Computed substitutions in a helical minibinder against a Pseudomonas type III secretion protein

The target was a type III secretion protein from Pseudomonas, or possibly one domain of it. Bacteria use type III secretion systems to deliver proteins into host cells. The binder was a 65-residue minibinder. Everything below, structures and outcomes alike, is a computer prediction, and nothing was measured in a laboratory.

Target sequence: MTDALAWAQWWAFPWRTAHADWGNFSHEALYRSCHVAASATLGISPCLAPPLSITVLRLTQVSEQTLVRALALVDHISHSTAASFLPEGEQLWCRRFSKALPPNTLPLDDDAALQLLRLWVEPAIWQRLRLRFARQRVLELEKNERFFQDTRSRLDTLWQAVVWRITTLPGSDAPTDSNRLDTNDVMPPNT
Starting binder sequence: MFSFFEEFERLLERIGDDTLLLIVFVIFQEAMYEFRKKGLDVDDPEFREYFRSLFDIFKEEERKR

The target site combined helices and loops. One helical stretch ran from Ala4 through Leu5, Ala8, Gln9, Trp11 and Ala12, with Arg16 further along. A second offered Arg32, Ser33, His35 and Val36, and Arg128 came from a distant part of the chain. Loop residues Met1, Thr2, Phe13 and Ser45 to Ala49 completed the surface. It was largely greasy, with a few positive charges. For the starting binder, the prediction gave no trustworthy placement on this surface, so its contacts could not be described. Each variant below was made from the best design so far and compared with it.

The first variant carried two substitutions in the binder's second helix, leucine 20 to phenylalanine and phenylalanine 35 to tyrosine. With no reliable placement, neither old residue had a contact to report. The pair was computed to be unfavorable, and the starting design was kept. The new side chains had no dependable contacts either, so the model offered no structural reason.

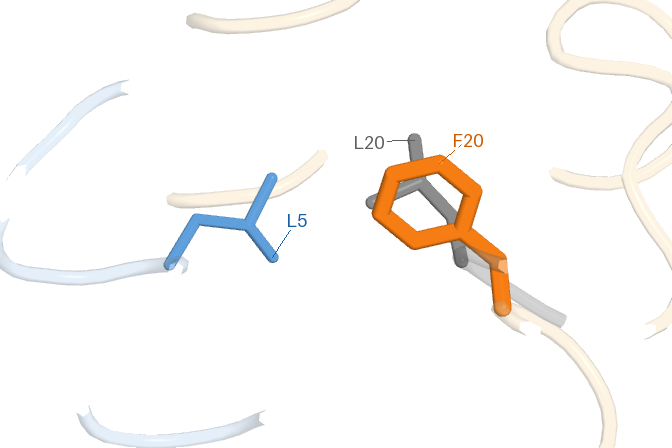
Close-up of leucine 20 to phenylalanine near target Leu5, with the old side chain in gray, the new one in orange and the target's residues in blue. These views use one predicted model apiece and draw its polar contacts as dashes; only those that persist from model to model count as bonds in the text.

The next variant joined leucine 20 to methionine with leucine 22 to histidine, both in the second helix and both still without a reliable view of the target. Predicted affinity fell, and the starting design stayed in place. The placement remained uncertain. One possible reason is that histidine is more polar than leucine, which may suit a greasy surface less well.

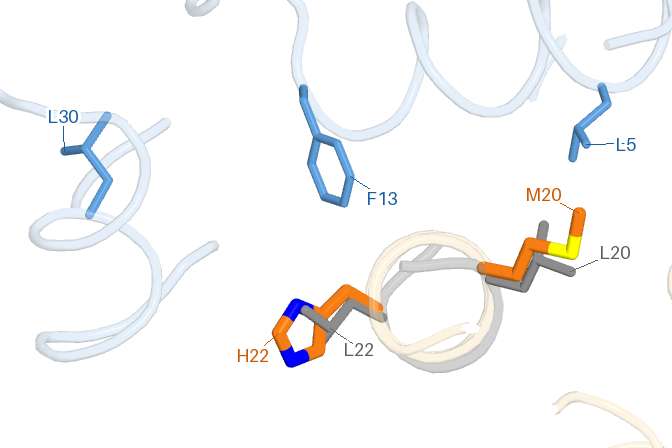
Close-up of leucine 22 to histidine and leucine 20 to methionine, with target Leu5, Phe13 and Leu30.

Glutamine 29 to leucine and arginine 36 to lysine came next, again in the second helix and again with no old contacts that could be trusted. This variant scored below the starting design, which was carried forward. No dependable contacts appeared, and the result was left unexplained.

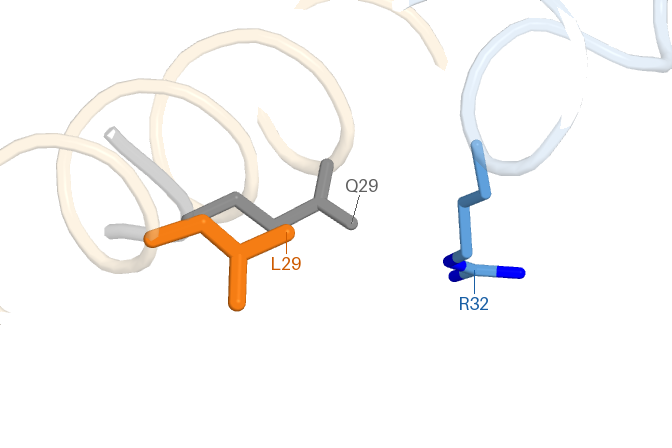
Close-up of glutamine 29 to leucine, with target Arg32.

Another variant paired glutamate 34 to alanine, in the second helix, with glutamate 61 to arginine, in the third. The contacts of both glutamates were unknown. Computed binding went down, so the starting design remained the best. The new residues were no easier to place, and the model could not say which change mattered.

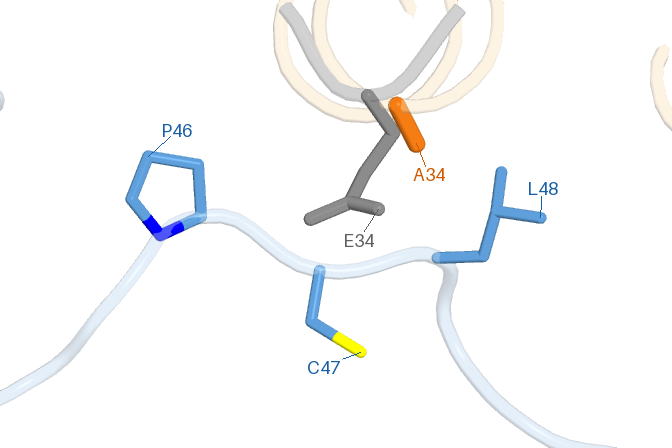
Close-up of glutamate 34 to alanine, with target Pro46, Cys47 and Leu48.

Next, threonine 19 to glutamate was combined with glutamate 34 to tyrosine. Both sites lay in the second helix, and neither old residue had a reliable contact. Predicted affinity rose, and this variant became the best design so far. Contacts could now be read: Glu19 formed a hydrogen bond to target Gln9 and a salt bridge with Arg16, while Tyr34 lay against Cys47 and Leu48. A negative charge facing Arg16 and an aromatic ring on a greasy loop are both plausible contributors, though the pair was not separated.

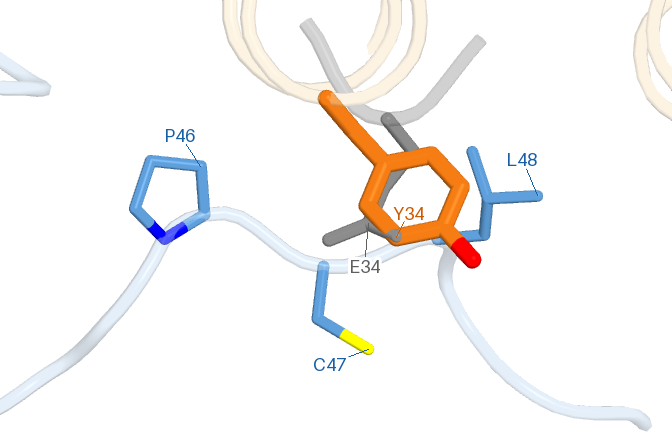
Close-up of glutamate 34 to tyrosine, with target Pro46, Cys47 and Leu48.

The following variant made two substitutions to alanine, at tyrosine 33 in the second helix and proline 45 in the third. Tyr33 had rested against target Val36 and Pro46, while Pro45 had no steady contact with the target. The change was computed to be strongly favorable, and the variant became the new best. Ala33 still met Val36 and Pro46, Tyr34 now also reached Pro46, and the binder's Lys64 gained contact with Thr2. The smaller residue at 33 may have made room for its neighbor, but the share due to position 45 is unknown.

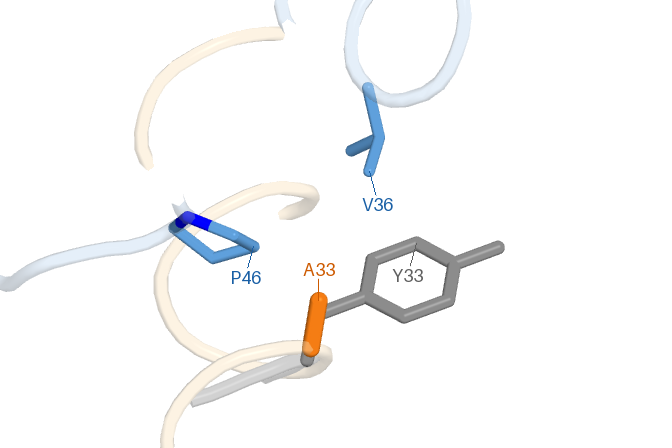
Close-up of tyrosine 33 to alanine, with target Val36 and Pro46.

Arginine 10 to glutamine and arginine 14 to leucine were then tried in the first helix, where neither arginine had a steady contact with the target. Predicted affinity fell sharply, and the best design so far was unchanged. The new residues did not touch the target either. Elsewhere, Phe58 gained Ala8 and Glu61 gained a hydrogen bond to Thr2, while Ile57 lost Leu5. These shifts do not account for so large a drop.

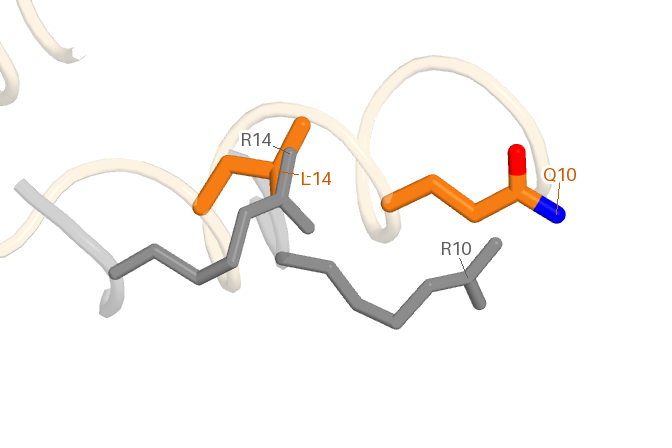
Close-up of arginine 10 to glutamine and arginine 14 to leucine, with no target residue close enough to be drawn.

The next variant changed valine 26 to alanine and isoleucine 27 to tyrosine in the second helix. Val26 had nestled among target Ala12, Phe13 and His35, and Ile27 had touched Ala8. The variant scored below the best design so far and was set aside. Yet contacts had multiplied: Ala26 kept its three neighbors, Tyr27 added Trp11, Ala12 and Ala49, Gln29 formed hydrogen bonds to the backbone of Arg32 and His35, and Glu61 formed one to Thr2. Alanine offers less greasy surface than valine, which may have cost more than these contacts returned.

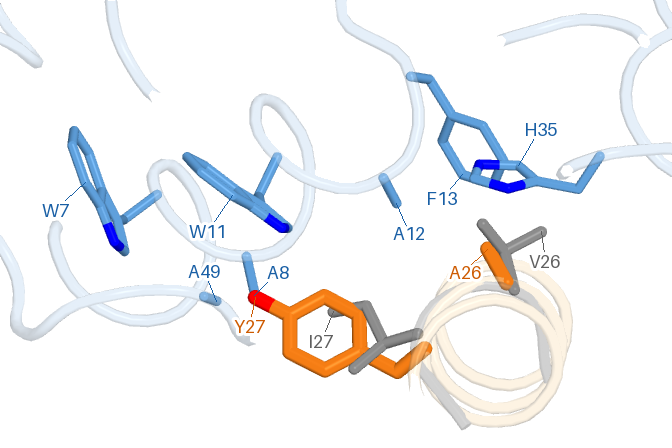
Close-up of valine 26 to alanine and isoleucine 27 to tyrosine, with target Ala8, Trp11, Ala12, Phe13, His35 and Ala49 among the residues drawn.

Glutamate 19 to threonine, a return to the starting residue, was tested together with glutamine 29 to aspartate. Glu19 had held Gln9 and Arg16, and Gln29 had only brushed His35 and Val36. Together the two were computed to be highly unfavorable, and the best design so far stood. Thr19 had no steady contact, while Asp29 kept the same light touch. The likeliest loss is the charge pairing with Arg16, since threonine is neutral, although aspartate 29 may have contributed.

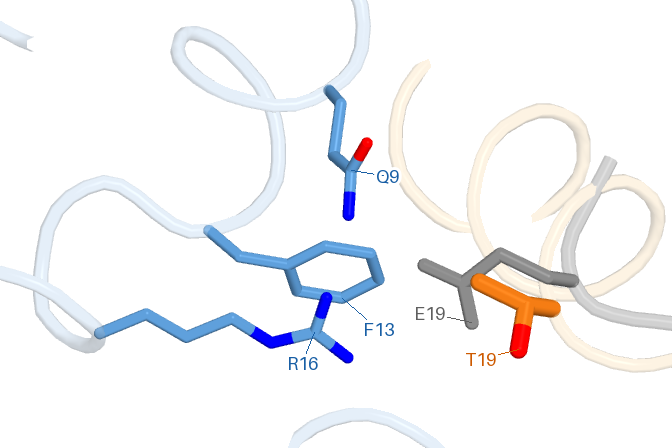
Close-up of glutamate 19 to threonine, with target Gln9, Phe13 and Arg16.

Leucine 22 to tyrosine was next paired with glutamate 61 to arginine. Leu22 had sat against target Phe13 and Tyr31, and Glu61 against Leu5. Computed binding went down by a wide margin, leaving the best design so far as it was. Tyr22 met Phe13 and Arg32 and formed a hydrogen bond to the backbone of Arg32, and Arg61 still touched Leu5. However, Glu30 lost its hydrogen bond to the backbone of Cys47 and Lys64 lost Thr2, which perhaps outweighed the gain.

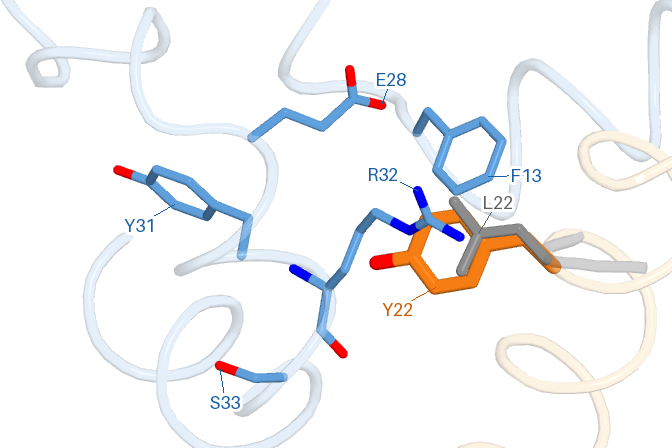
Close-up of leucine 22 to tyrosine, with target Phe13, Tyr31 and Arg32 among the residues drawn.

Another variant combined phenylalanine 35 to tyrosine with glutamate 61 to alanine. Phe35 had lain against target Leu48, and Glu61 against Leu5. Predicted affinity was lower, and the best design so far was retained. Both new residues kept the old contacts, so the contacts alone do not explain the result. A polar hydroxyl beside greasy Leu48 is one possible cost.

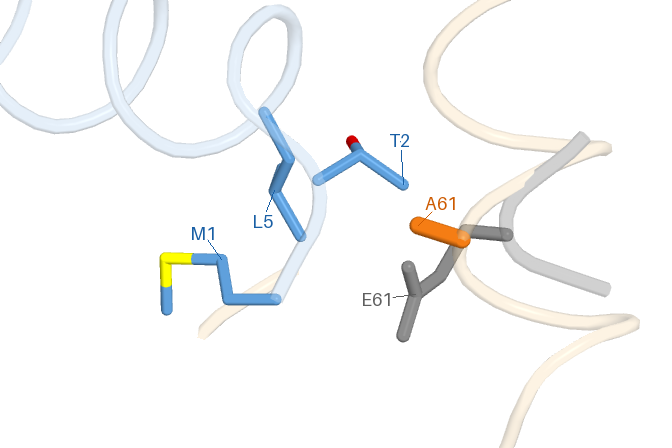
Close-up of glutamate 61 to alanine, with target Met1, Thr2 and Leu5.

Glutamate 30 to aspartate and tyrosine 50 to isoleucine followed. Glu30 had touched target Pro46, formed a hydrogen bond to the backbone of Cys47 and made a salt bridge with Arg128. Tyr50, in the third helix, had rested on Leu48 and Ala49, with a hydrogen bond to the backbone of Ala49. The pair scored far below the best design so far, which was kept. The placement itself became unreliable. Isoleucine cannot replace tyrosine's hydrogen bond, and aspartate, though still negative, is shorter than glutamate; either could have contributed.

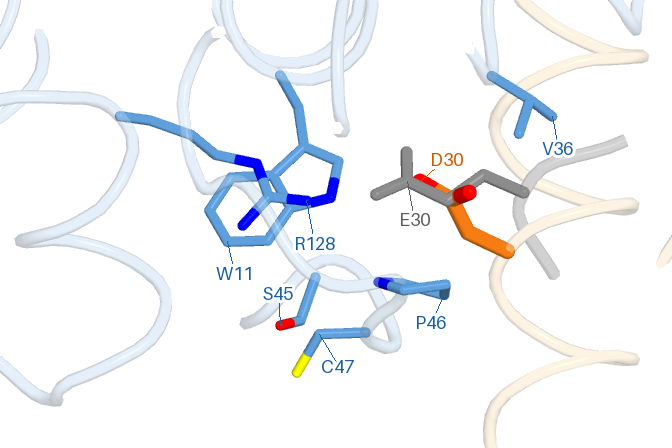
Close-up of glutamate 30 to aspartate, with target Pro46, Cys47 and Arg128 among the residues drawn.

Two substitutions to phenylalanine were then made, at glutamine 29 and glutamate 61. Gln29 had brushed His35 and Val36, and Glu61 had touched Leu5. Predicted affinity dropped steeply, so the best design so far did not change. Phe29 lost its steady contact, while Phe61 kept Leu5. Leu20 and Ile57 both lost Leu5, and Glu30 lost its hydrogen bond to the backbone of Cys47. The added bulk may have disturbed these neighbors.

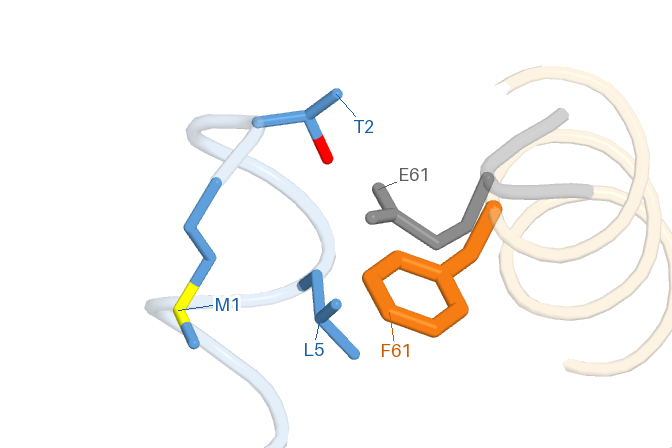
Close-up of glutamate 61 to phenylalanine, with target Met1, Thr2 and Leu5.

Leucine 22 to methionine was joined with glutamate 46 to aspartate, in the third helix. Leu22 had met target Phe13 and Tyr31, and Glu46 had only grazed Leu48. The variant was computed to be markedly unfavorable and was not carried forward. Met22 touched Phe13 and Arg32 instead, and Asp46 had no steady contact. These small changes leave most of the drop unexplained.

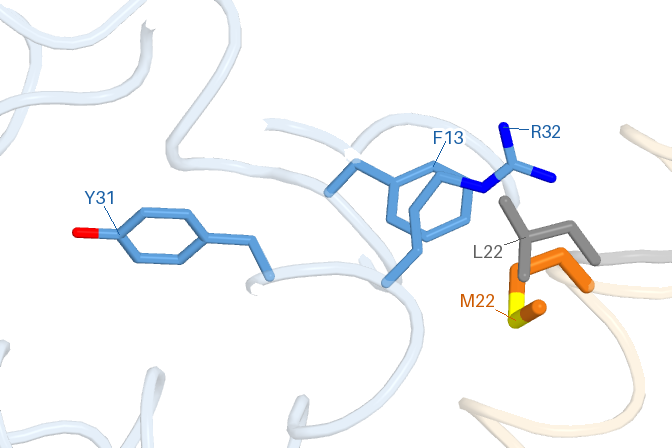
Close-up of leucine 22 to methionine, with target Phe13, Tyr31 and Arg32.

Valine 26 to leucine was tried with the same glutamate 46 to aspartate. Val26 had touched target Ala12, Phe13 and His35, and Glu46 had grazed Leu48. Computed binding again fell heavily, and the best design so far held. Leu26 kept all three neighbors, while Asp46 lost its light contact. Glu19 gained Phe13, Phe58 gained Ala8 and Glu61 gained a hydrogen bond to Thr2, but Ile57 lost Leu5. Leucine's extra bulk may have fitted less well than valine.

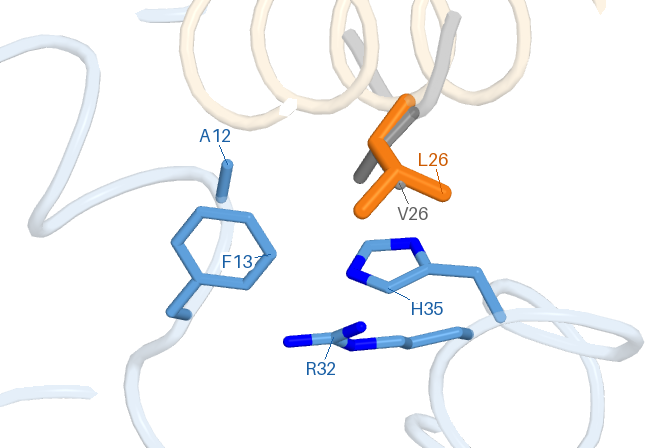
Close-up of valine 26 to leucine, with target Ala12, Phe13, Arg32 and His35.

A further variant paired leucine 22 to alanine with isoleucine 27 to tyrosine. Leu22 had rested on target Phe13 and Tyr31, and Ile27 on Ala8. Predicted affinity was higher, and this variant became the best design so far. Ala22 only skimmed Phe13 and Arg32, Tyr27 reached Ala8, Trp11 and Ala49, and the binder's Ile23 gained Ala12. Tyrosine's aromatic ring probably suits Trp11, but the same substitution had lost alongside alanine 26, so its benefit may depend on its partner.

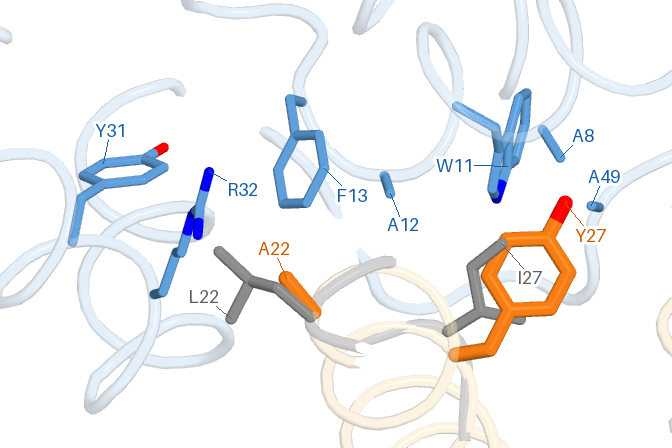
Close-up of isoleucine 27 to tyrosine and leucine 22 to alanine, with target Ala8, Trp11, Phe13, Arg32 and Ala49 among the residues drawn.

That variant was the last, and it was the overall best. Its predicted affinity was far higher than that of the starting design, and its placement on the target was now confident.

Final binder sequence: MFSFFEEFERLLERIGDDELLAIVFVYFQEAMAYFRKKGLDVDDAEFREYFRSLFDIFKEEERKR

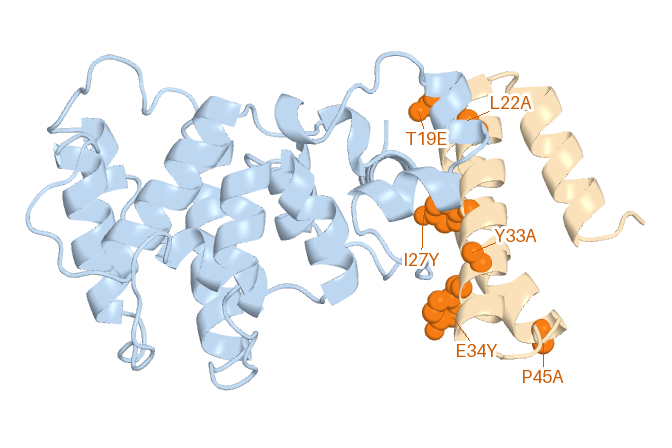
The whole final complex, with the target in pale blue, the binder in pale orange, and the side chains that differ from the start shown as orange spheres.

Taken together, the predictions favored a binder whose second helix carried most of the interface, supported by the third. At position 19 they favored a negative side chain, facing target Arg16 and Gln9. At position 30, glutamate reached Arg128, Trp11 and the loop at Pro46 and Cys47; shortening it was part of a variant that lost its placement, as was removing the aromatic, hydrogen-bonding Tyr50.

The greasy surface called for fitted side chains rather than simply larger ones. Valine 26 was favored over both alanine and leucine, though each was tested with a partner. Position 22 did well with small alanine and poorly with histidine, tyrosine or methionine, again always in pairs. Tyrosine suited position 34 beside Pro46, Cys47 and Leu48, and position 27 beside Trp11 when residue 22 was alanine. Alanine was favored at 33, and phenylalanine at 35 against Leu48, where tyrosine lost twice. Leu20, Ile57, Phe58 and Glu61 gathered around Leu5.

The predictions advised against replacing Glu61 with arginine, alanine or phenylalanine, or Gln29 with leucine, aspartate or phenylalanine, though no trial isolated either position. They also advised caution with Arg10 and Arg14, which mattered as a pair without touching the target. Finally, additional contacts did not guarantee stronger predicted binding.